User: A tyrosine ends the glycine-rich tail of this Thorarchaeota MoaD/ThiS family protein. What suits a helical minibinder to that tail and the neighbouring strands?
Target: MTARVRIRVKLYATLKRFAPPGVGLGEAFTLELEEGTIGEAIGRLGIPDDDVSIVMVNGVQVRDRNHVLNGGDLLVMFPPIGGGAGAY
Starting binder: DERRLQKQNIKLLRRIEKKLEKIMKSKKSREDKRREVRRIRQFLRRFSEEVKETNGPYSPEVRRFIRKVRRIAREFLRSLR

Expert: All structures and binding effects here are computed, not measured. Each candidate is compared with the parent sequence, the best design so far.

User: Binder F43, in helix 2, packs against target I54, F78 and I81. Does F43R make the binder stickier?

Expert: No, less sticky in the prediction. R43 finds no lasting contact and the binder docks differently, probably because a charge suits this hydrophobic patch poorly.

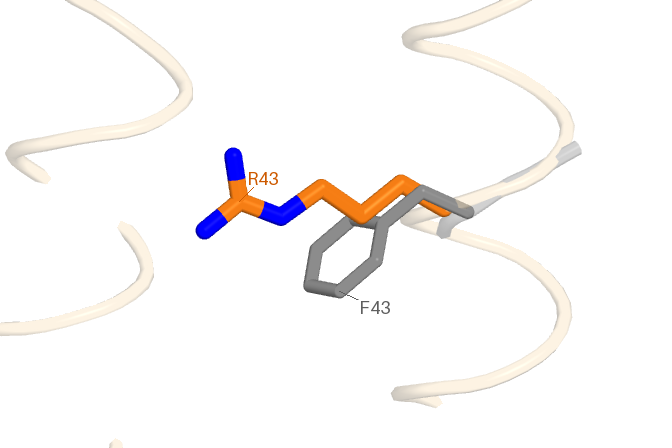
F43R, with the old binder overlaid on the new pose: old side chains are gray, new ones orange, and target residues blue, though none is close enough here. Throughout, dashed lines are the polar contacts of just the one model drawn; the description keeps to bonds found in a majority of the models.

User: Binder R15, in helix 1, rests on target Y88, near the like-charged R63. Does binding go down after R15A?

Expert: No, predicted binding stays level. A15 loses touch with the target, so reduced repulsion may offset lost packing.

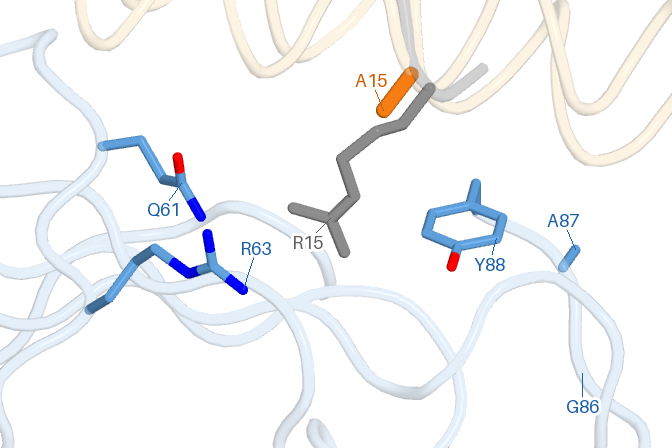
R15A beside target Q61, R63 and Y88.

User: Binder L5 contacts target V60, Q8 grazes Q61 and R63, and T54 hydrogen-bonds to the N58 and G59 backbone. Binder E50 salt-bridges target K10, hydrogen-bonds to Y12 and packs on M56 and V76. Is L5F/Q8S/E50Y/T54S an upgrade?

Expert: No, a predicted downgrade. The pose shifts: F5 meets target G59, S8 bonds to the Q61 backbone, and S54 disengages. Y50 reaches target F78 but gives up the salt bridge and hydrogen bond, a plausible cost, though no substitution is isolated.

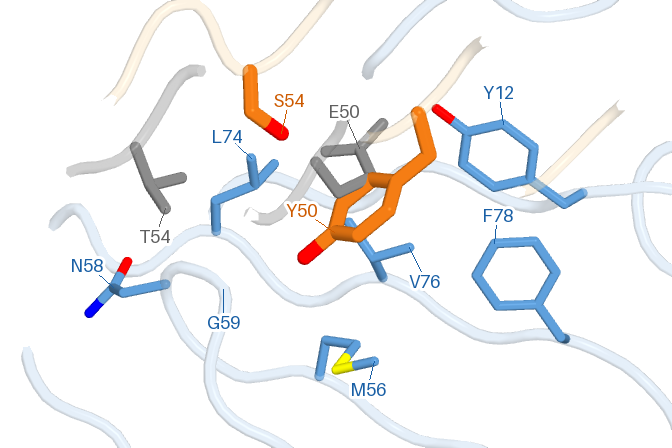
E50Y/T54S near target Y12, M56, N58, G59 and F78.

User: Binder N9 hydrogen-bonds to the backbone of target G59 and Q61. Classify N9Y: affinity-enhancing, affinity-reducing or neutral?

Expert: Strongly affinity-reducing, as modelled, with no reliable docking. A bulky ring probably cannot reproduce the small amide's backbone bonds.

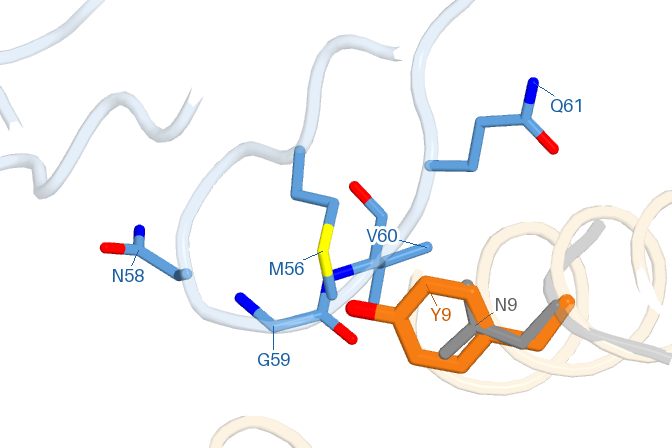
N9Y overlaid on the parent's pose, near target G59, V60 and Q61.

User: Binder N55, in helix 2, only brushes target N58 and G59. Is N55H stickier?

Expert: Yes, it is predicted to be stickier, and becomes the parent sequence. H55 hydrogen-bonds to the target N58 backbone and packs on G59, suggesting that histidine reaches this loop better.

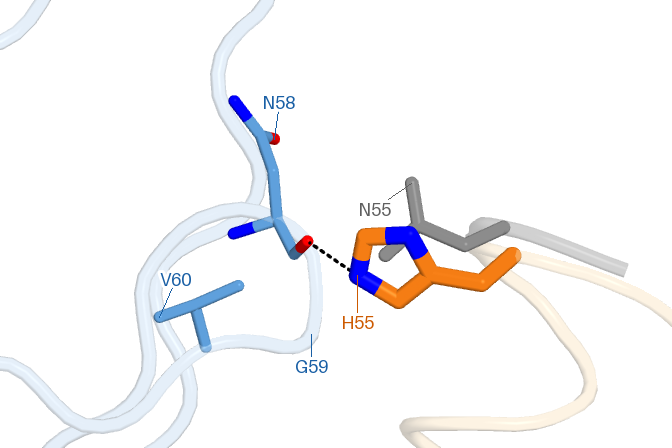
N55H beside target N58, G59 and V60.

User: Binder T54 now packs against target N58 and G59. Does T54A lower binding?

Expert: No, computed binding goes up instead, so A54 is carried forward. It keeps only the contact with target N58. Perhaps a smaller side chain lets the helix settle against the loop.

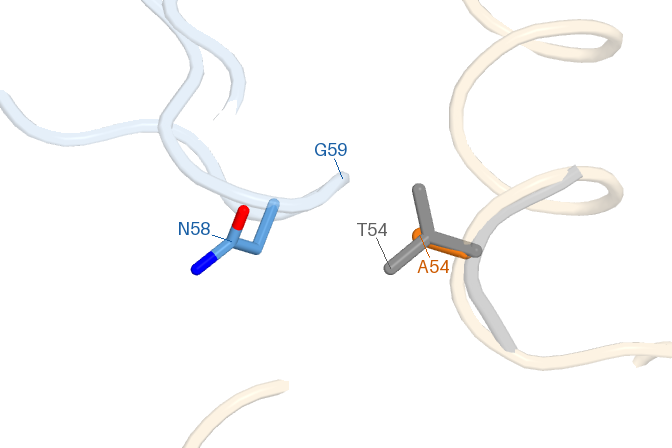
T54A beside target N58 and G59.

User: Binder K19 touches target Y88, R39 now skims I81 and G82, and the binder's loop residues Y58 and S59 make no stable contact. Is K19L/R39Q/Y58S/S59M an upgrade?

Expert: Yes, a predicted upgrade, and all four join the parent sequence. L19 packs on target I81 and Y88, Q39 hydrogen-bonds to the G82 backbone, and binder I40 gains contact with G82. S58 stays unengaged, while M59 grazes target V60. Nonpolar packing and a neutral amide may suit the uncharged tail, but the credit cannot be divided.

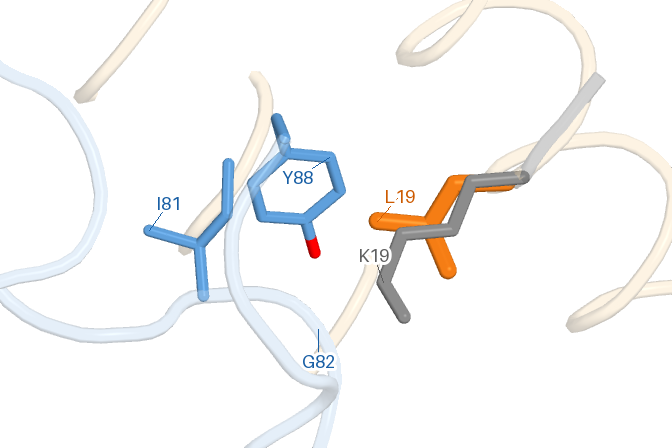
K19L beside target I81, G82 and Y88.

User: Binder L19 and I40 hold those tail contacts, F47 covers target M56, and E50 pairs with target K10 and Y12. How would you classify L19F/I40A/F47S/E50A?

Expert: Predicted to be sharply affinity-reducing, with no convincing pose. Shrinking three interface side chains probably strips away packing and the salt bridge, although F19 could also contribute.

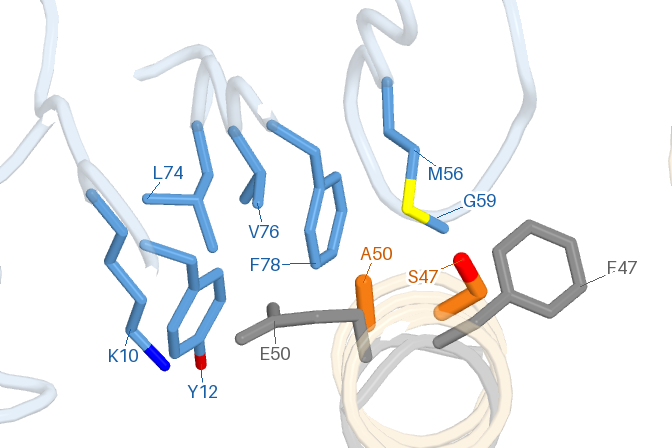
E50A/F47S overlaid on the parent's pose, near target K10, Y12, M56 and V76.

User: Binder Q6, in helix 1, has no consistent target contact. Does Q6E add stickiness?

Expert: No, it is modelled as about equally sticky. E6 also stays off the target, which likely explains the tolerance. Elsewhere, binder K11 nears target R63 and binder L19 leaves Y88.

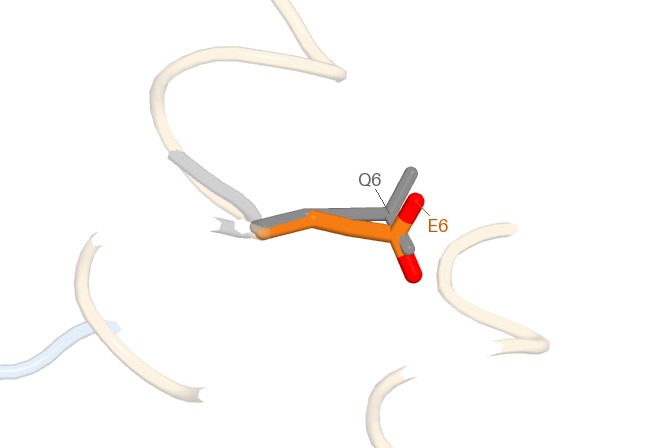
Q6E, with no target residue close enough to draw.

User: Binder N9 bonds to the target backbone, L12 packs on target I54, Q61 and Y88, L19 meets I81 and Y88, and the binder's loop residue K28 brushes G82. Does binding fall with N9L/L12A/L19Y/K28Y?

Expert: Yes, predicted binding falls steeply, leaving no dependable pose. Leucine cannot make N9's side-chain hydrogen bonds, echoing N9Y, and A12 offers less packing, but neither is tested alone.

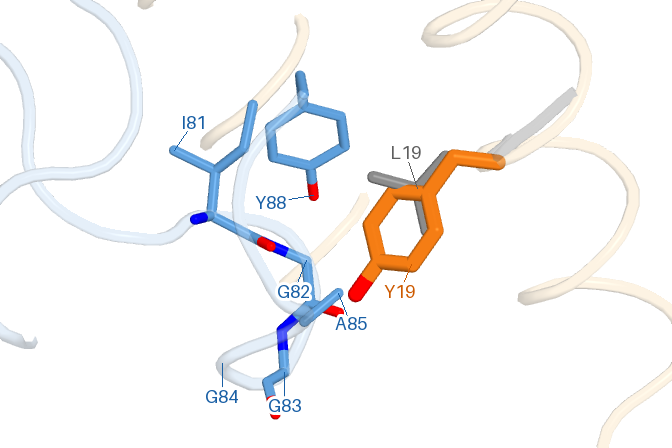
L19Y overlaid on the parent's pose, near target I81, G82 and Y88.

User: Binder Q8 now touches target V60, F47 covers M56, E50 pairs with K10 and Y12, and A54 meets N58. Is Q8H/F47M/E50W/A54S an upgrade?

Expert: No, a large computed downgrade, with uncertain docking. Losing the E50 salt bridge is again a suspect, though the other substitutions may matter too.

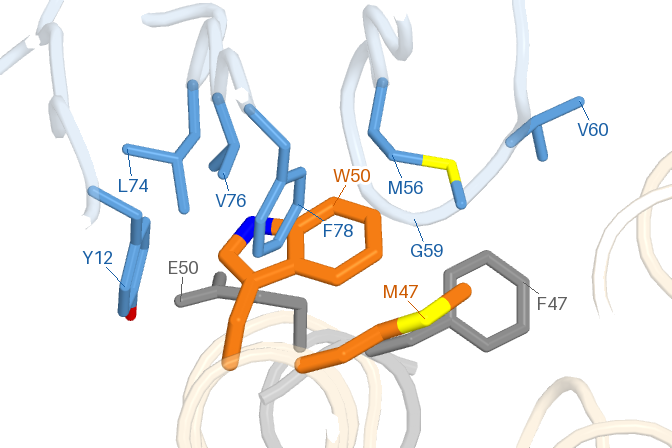
E50W/F47M near target Y12, M56, V76 and F78.

User: Binder L5 and Q8 contact target V60, L19 contacts I81 and Y88, and Q39 bonds to G82. Which class fits L5W/Q8T/L19M/Q39I?

Expert: Heavily affinity-reducing in the prediction, and no trustworthy complex emerges. Isoleucine cannot supply Q39's hydrogen bond, and W5 may crowd target V60, but the cause is unresolved.

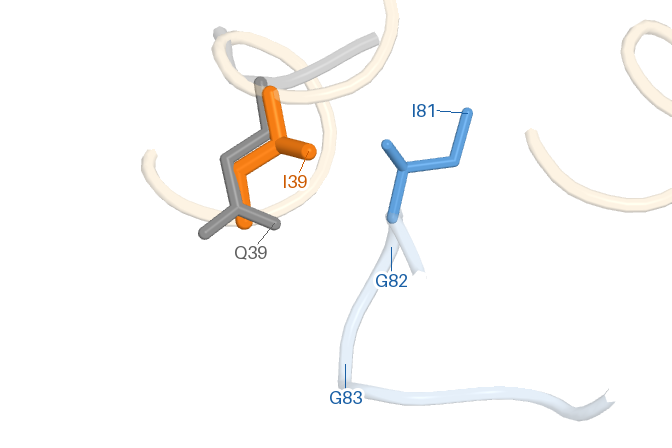
Q39I overlaid on the parent's pose, near target I81, G82 and G83.

User: Binder V51, in helix 2, lightly touches target M56 and G59. Does V51Y make it stickier?

Expert: No, it is expected to be less sticky. Y51 makes the same marginal contacts, so they do not explain the drop.

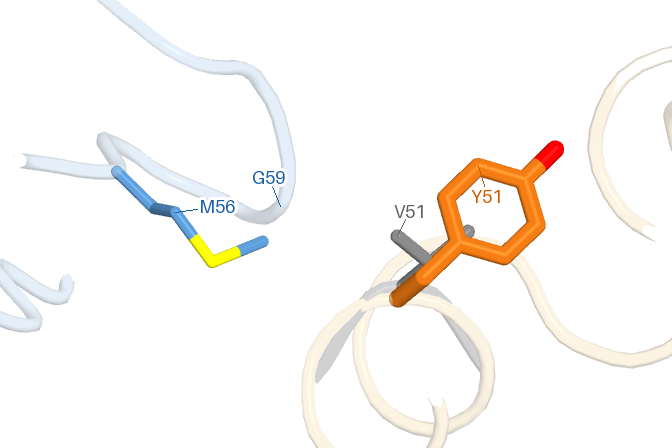
V51Y beside target M56 and G59.

User: Binder E36, in helix 2, lies against target G82 and G83. Does E36L weaken binding?

Expert: No, modelled binding holds level. L36 keeps target G82, while binder L19 trades Y88 for G82. Those glycines offer no charged partner, so the acid seems dispensable.

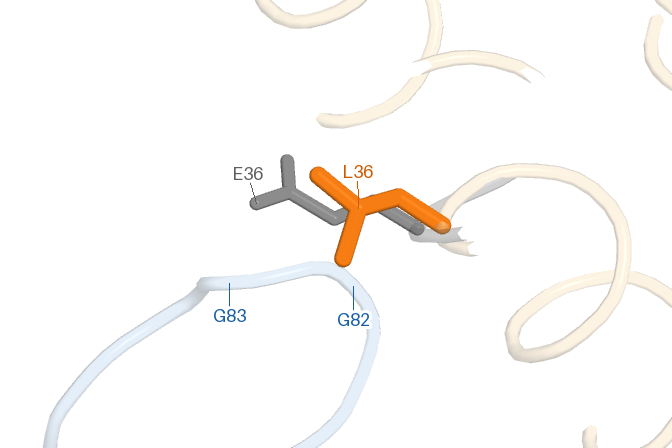
E36L beside target G82 and G83.

User: At that same glycine contact, is E36Y an upgrade?

Expert: No, more of a predicted sidegrade. Y36 touches both target glycines, and binder L19 loses Y88. The tail apparently offers no pocket here to reward a ring.

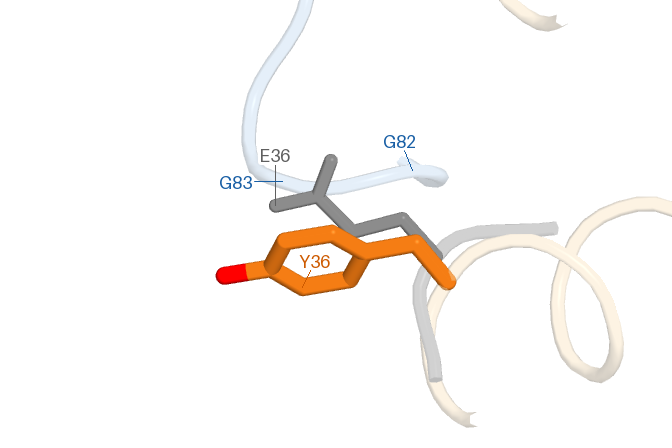
E36Y beside target G82 and G83.

User: Binder L5 touches target V60, I23 touches G82, E36 meets G82 and G83, and F43 fills the I54, F78 and I81 patch. How does L5Y/I23T/E36Q/F43M classify?

Expert: Affinity-reducing, by prediction. Y5 retains target V60, Q36 retains G82, and M43 keeps the patch and adds Y88. However, T23 disengages, binder I40 loses G82, and binder R15 and L19 lose Y88. Despite new contacts from binder Q8 and Q39, looser tail packing may be responsible.

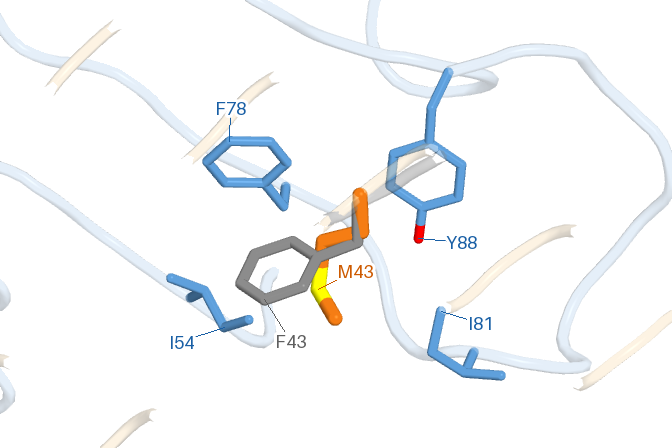
F43M beside target I54, F78, I81 and Y88.

User: Which design comes out best, and what does this target want?

Expert: The best carries K19L/R39Q/T54A/N55H/Y58S/S59M, with a confidently modelled interface and far better predicted binding than the start.
Final binder: DERRLQKQNIKLLRRIEKLLEKIMKSKKSREDKRREVRQIRQFLRRFSEEVKEAHGPSMPEVRRFIRKVRRIAREFLRSLR

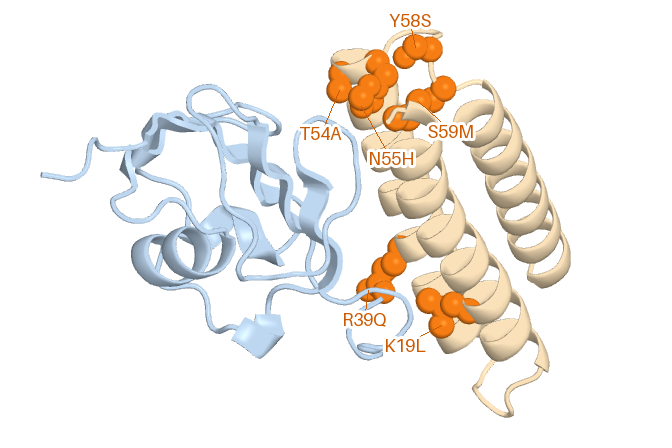
The final complex, with the target pale blue, the binder pale orange and substituted side chains as orange spheres.

The predictions favor a hydrophobic centre: binder F43 on target I54, F78 and I81, binder F47 on M56, and binder L12 on I54 and Y88. Around it, they favor the N9 amide bonding to the backbone of target G59 and Q61, a small A54 and hydrogen-bonding H55 at target N58, and an acidic E50 facing target K10 and Y12. Along the target's tail, they favor binder L19, I23, I40 and Q39. Support for the tail residues, L12, F47 and E50 comes only from contacts and combined substitutions.

Binder positions 6, 15 and 36 tolerate the replacements tried. The predictions argue against arginine at binder position 43, tyrosine at 9 or 51, and combinations that remove E50.